# Shaping a minibinder for the tellurite resistance protein TerB

The binder covers a mostly helical surface of the tellurite resistance protein TerB: a long N-terminal helical stretch, a nearby loop and part of a later helix.

Target sequence: MLSSIVSKARESFTSLKADAQKFKNESFLNAAMAASAMITVADGEISREEKQKAIAFVRAHEALSIFDPAEVAKKFKNYLDSLDKDNPDTDTDIAEITAMSDIGKVKKNPEQSRMVVRLAIAIGGADGDFDAQEQAQAAKIARELGLDPKEFDLT

The starting minibinder, 75 residues in four helices: SRREQIEELRREILELFDEAIDYFSFLFGEGTRRQLEGIKNEFEANWDPEALMNEREFQELRREFEKMRRDLRSR

All structures and binding effects here are computed estimates, which only experiments could confirm. Each variant adds mutations to the running best and is compared with it. Mutations always refer to the binder.

## Helix 1 and its neighbours

What does A20M/A45S/K67E do to the starting design? Predicted binding is about the same, so the start remains the running best. Binder K67 sits beside the like-charged target R10, and glutamate turns that pairing into a salt bridge. Binder M20 touches target F13 as alanine did, while position 45 stays off the interface. An attractive new charge pair need not improve the whole design.

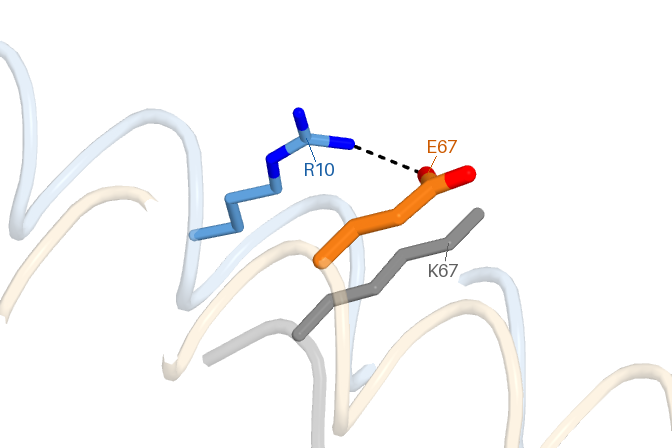
K67E beside target R10, with the old side chain gray, the new one orange and the target blue. Each close-up shows one of several predicted models, with close polar atoms joined by dashes; some don't hold up in repeat predictions, and the text doesn't count them.

How does Y23K/L27M/M68L fare? It is predicted to strengthen binding and becomes the running best. Binder M27 keeps target M115 but trades A63 and R118 for A20 and F23, perhaps because flexible methionine reaches further across this nonpolar patch. Binder K23 gives up target A63, stays against E62 and hydrogen-bonds to S65. Binder L68 keeps methionine's partners. Any of the three could contribute.

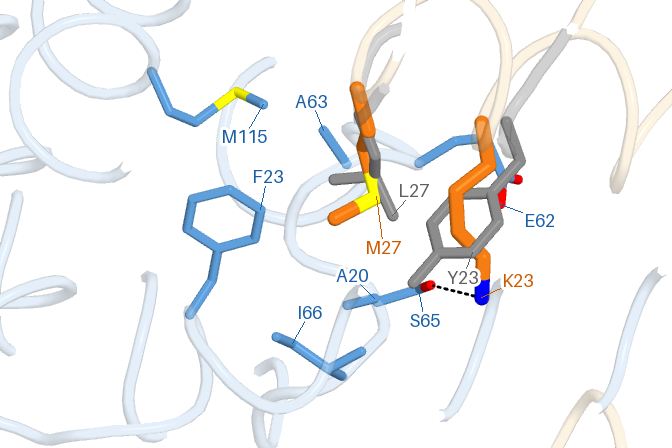
L27M and Y23K among target A20, F23, E62, A63, S65, I66 and M115.

What follows from E19N/A20S/F43M? Binding is predicted to weaken. On binder helix 2, F43 covers target L2, I5 and V6, whereas methionine misses V6. Binder S20 still touches target F13, and N19 removes a like-charge pairing with target E62. Poorer nonpolar packing may outweigh that relief.

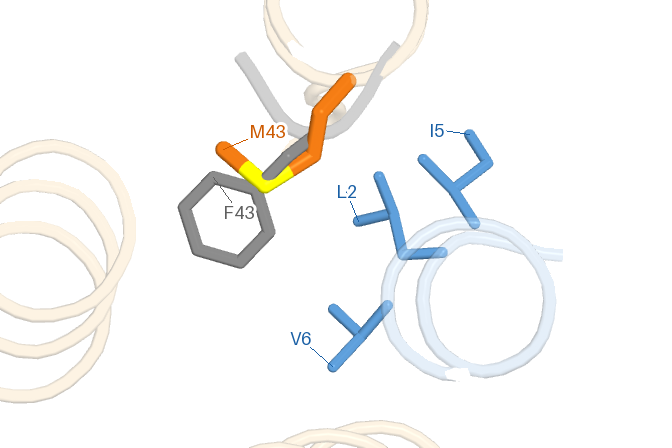
F43M with target L2, I5 and V6.

Does M27F/L72I make a difference? The pair is predicted to weaken binding. Binder F27 retains target F23 and M115 but exchanges A20 for A63, a partner of the original leucine. Binder I72 still meets target F13. A rigid ring may fit less well than methionine, though the isoleucine could also be responsible.

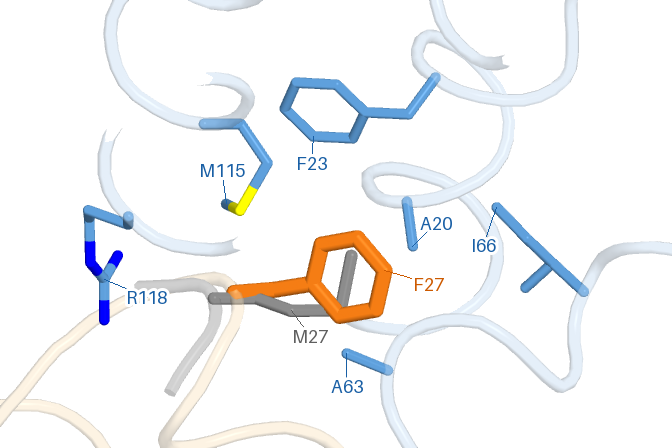
M27F amid target A20, F23, A63, I66, M115 and R118.

And K23E/F43I? Here the prediction is weaker binding. Binder I43 reaches only target I5, letting go of L2 and V6. Binder E23 preserves the hydrogen bond to target S65 but places a negative charge against E62. Both lost coverage and repulsion are plausible causes.

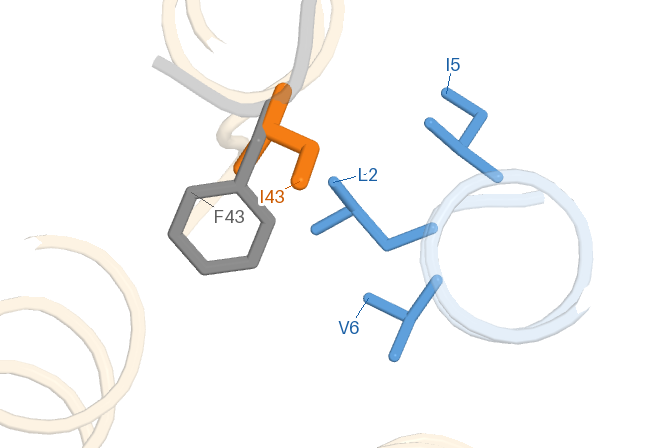
F43I beside target L2, I5 and V6.

## Along the target's N-terminal helix

What happens with F17K/E57V? Predicted binding weakens greatly, and the complex cannot be modelled reliably. Binder F17 normally rests on target A9 and F13, while E57 has no stable partner. Burying a charge on that nonpolar surface is a likely problem, but there are no dependable new contacts to inspect.

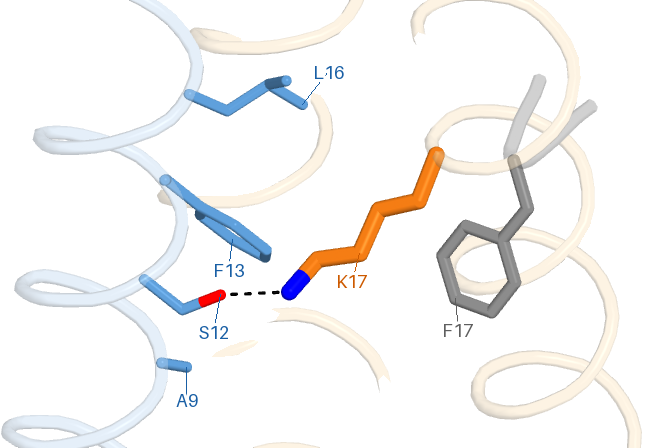
F17K with target A9, S12, F13 and L16.

Where does F26I/W47E/E57V lead? It is predicted to weaken binding sharply, and the binder shifts position. Binder F26 spans target H61, A63, M115, R118, L119 and A122, a patch that isoleucine only grazes. Binder loop residue 47 loses target L2 as V57 picks it up. Removing two aromatic side chains probably matters, although E57V appears in both this variant and the previous one and cannot be cleared.

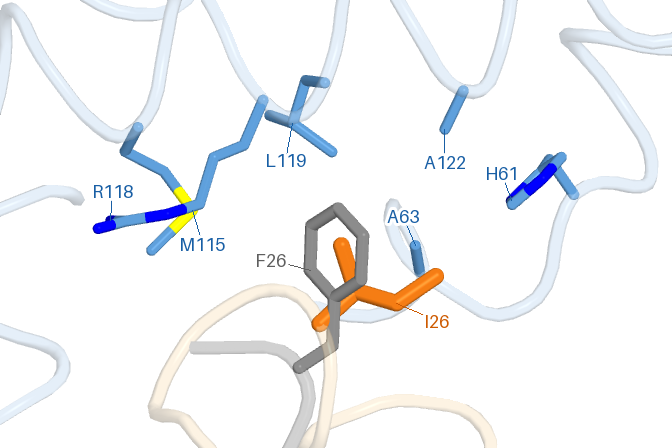
F26I near target H61, A63, M115, R118, L119 and A122.

How about F28I/E60R/L68I? This combination is expected to weaken binding. Binder I28 holds target L16 but loses D19 and A20, and binder I68 loses target V6. Position 60 only brushes target S3 either way. Isoleucine branches close to the backbone, which may limit its reach at both sites.

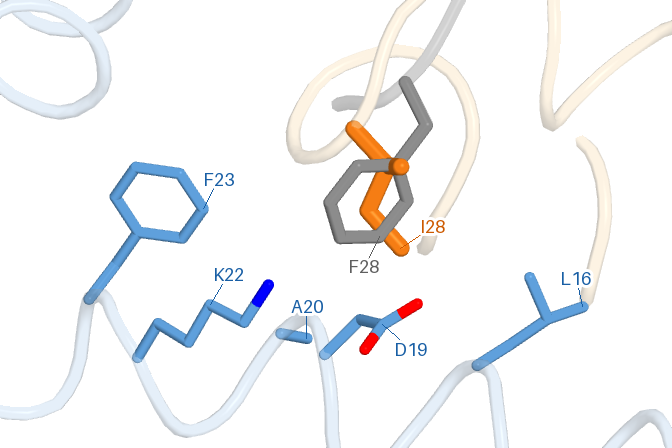
F28I alongside target L16, D19, A20, K22 and F23.

What is the effect of T32E/E42W/E60M? Modelled binding weakens. Binder W42 lies against target I5 and K8 but cannot form glutamate's salt bridge to K8. Binder E32 brings a charge against the nonpolar target L16, which may be costly, while M60 remains peripheral.

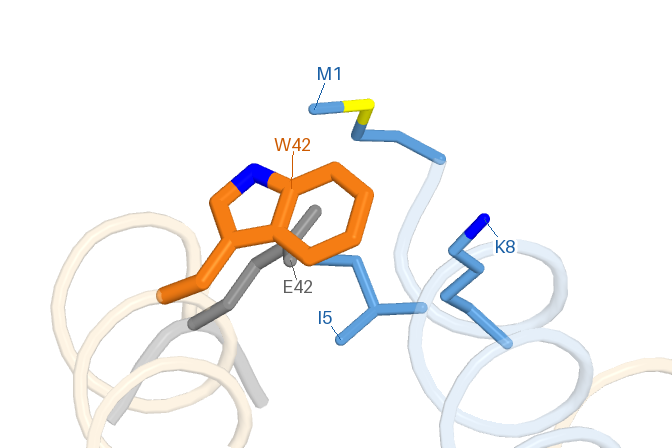
E42W with target M1, I5 and K8.

What comes of A20M/F24Q/F65Q? These mutations are predicted to weaken binding. Binder Q24 keeps target F13 and L16 but loses K17, and binder M20 adds target A9. Since A20M appeared earlier without net harm, suspicion falls on the glutamines: one makes a hydrophobic contact polar, and the other, scarcely in contact with target V6, might disturb the binder's own packing.

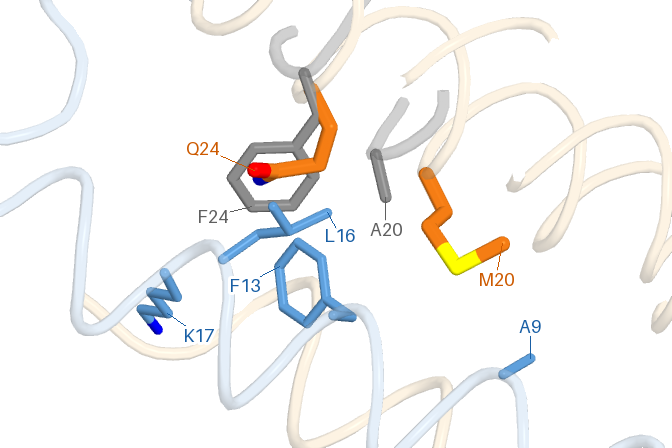
F24Q and A20M beside target A9, F13, L16 and K17.

How does the interface respond to L36Y/D48V/L68Y? Binding is computed to weaken. Binder Y36 leaves target L16 and hydrogen-bonds to S12 and the backbone of A9 and F13. Binder Y68 adds target A9, and position 48 stays marginal. However, binder F17 and A20 both lose target F13, suggesting that the bulky tyrosines make their contacts at their neighbours' expense.

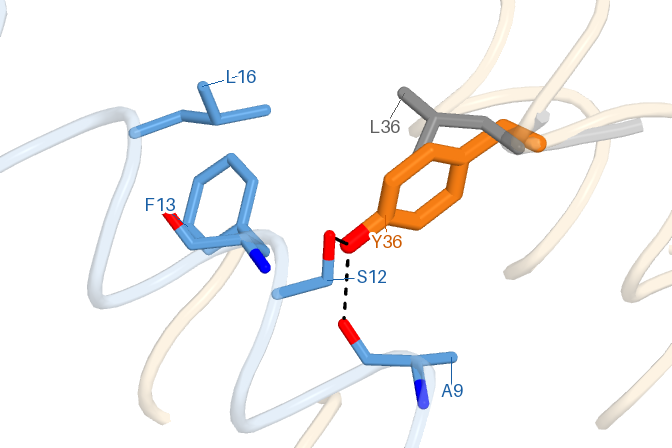
L36Y among target A9, S12, F13 and L16.

What does F28Y/E57Q/E60L bring? It leaves predicted binding essentially unchanged and is not kept. Binder Y28 replaces packing against target D19 and A20 with hydrogen bonds to D19 and the backbone of L16 and A20. Binder positions 57 and 60 make little or no contact. Meanwhile, binder K23 loses target E62 and S65, so gains and losses may cancel.

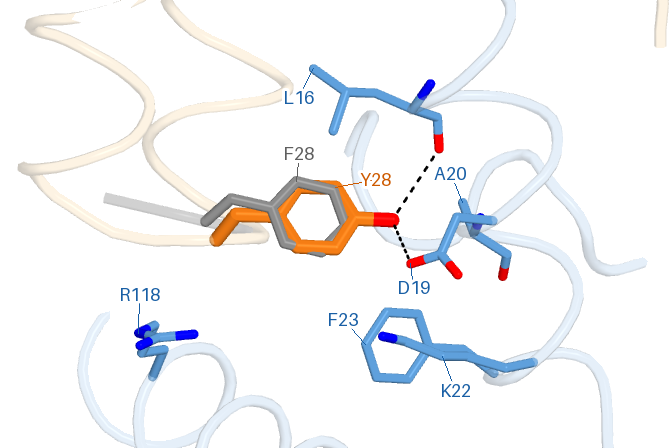
F28Y with target L16, D19, A20, K22, F23 and R118.

What if helix 2 takes I39Q/F43I/N46F? Predicted binding holds level, and the running best stays. Binder I43 again loses target L2 and V6, but binder F46 adds target M1 and binder Q39 hydrogen-bonds to target S12. These additions may compensate for the smaller side chain at 43.

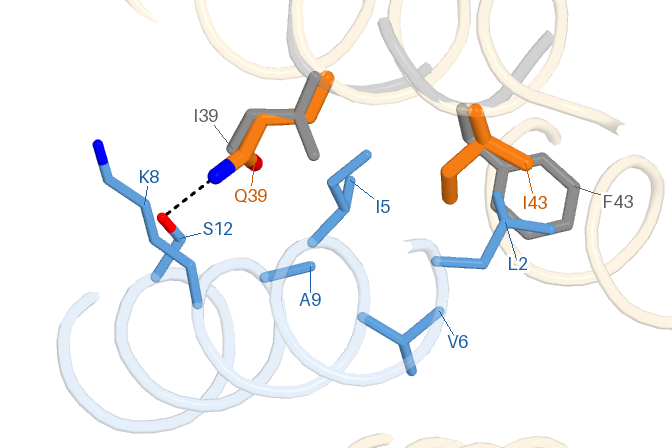
I39Q and F43I beside target L2, I5, V6, K8, A9 and S12.

## Around the target's charged side chains

How does E4R/E19R/K67E compare? It is predicted to strengthen binding and takes over as the running best. Binder E67 forms a salt bridge with target R10, and E19R removes a negative charge beside target E62, though the arginine hardly reaches it. Binder R4 has no lasting target contact. K67E brought no net gain in its earlier company, so the benefit may depend on relieving both repulsions or on the other mutations present.

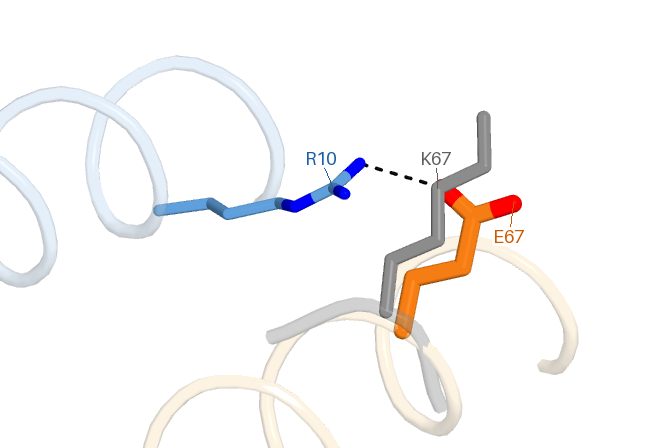
K67E next to target R10.

What happens when A20K/F26L is added? Predicted binding strengthens, and both mutations are carried forward. Binder K20 keeps target F13 and forms a salt bridge with E62, as binder R19 now does too. Lysine may suit this spot by combining a nonpolar stem with a charged tip. Binder L26 covers less than phenylalanine, retaining target R118 and A122, but its backbone hydrogen-bonds to R118. The ring therefore seems dispensable in this setting.

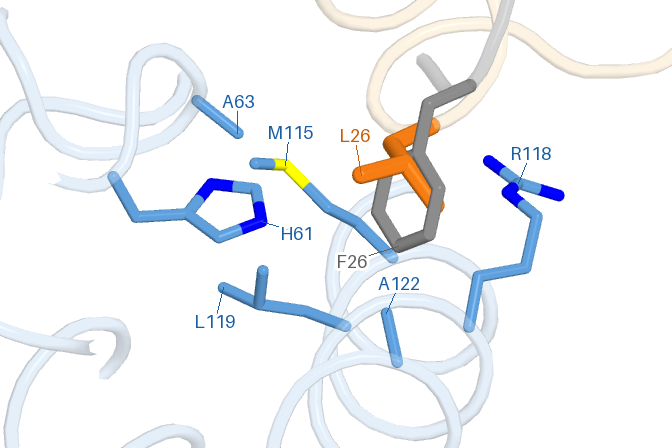
F26L among target H61, A63, M115, R118, L119 and A122.

Does I39L/E42Q change anything? Binding is predicted to stay much the same, so the pair is not adopted. Binder L39 touches target K8 and A9 just as isoleucine did. Binder Q42 keeps target I5 but loses the salt bridge to K8, which suggests that losing this bridge does not by itself explain the earlier E42W variant.

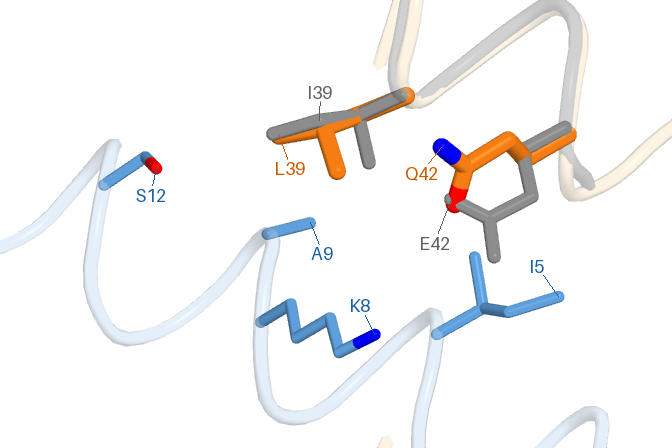
I39L and E42Q with target I5, K8, A9 and S12.

## The whole interface

The overall best design combines Y23K/L27M/M68L, E4R/E19R/K67E and A20K/F26L. Its interface is modelled with confidence, and it is predicted to bind far more strongly than the start.

Its sequence: SRRRQIEELRREILELFDRKIDKFSLMFGEGTRRQLEGIKNEFEANWDPEALMNEREFQELRREFEELRRDLRSR

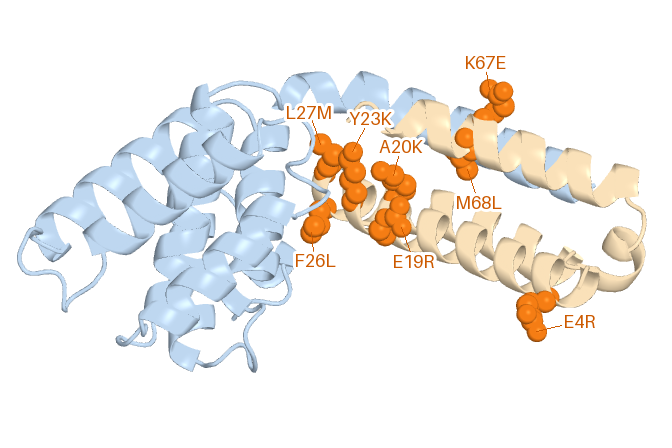
The final complex, with the target pale blue, the binder pale orange and side chains that differ from the start as orange spheres.

The predictions favor a hydrophobic face against the target's N-terminal helix. Binder F17 and F24 surround target F13, an aromatic residue at binder 28 covers target L16, and binder F43 spans target L2, I5 and V6. Leucines at binder 36, 68 and 72 and a flexible methionine at 27 complete the preferred set, while 26 can be leucine, at least alongside K20.

Around this face, the predictions favor complementary charges: positive side chains at binder 19, 20 and 23 near target E62, and negative ones at binder 64, 67 and 71 near target R10. They disfavor variants that put charged or polar groups into the hydrophobic face, crowd it with tyrosines at 36 and 68, or swap its aromatic rings for isoleucine without compensation. Because every variant carries several mutations, these preferences for individual positions remain inferences.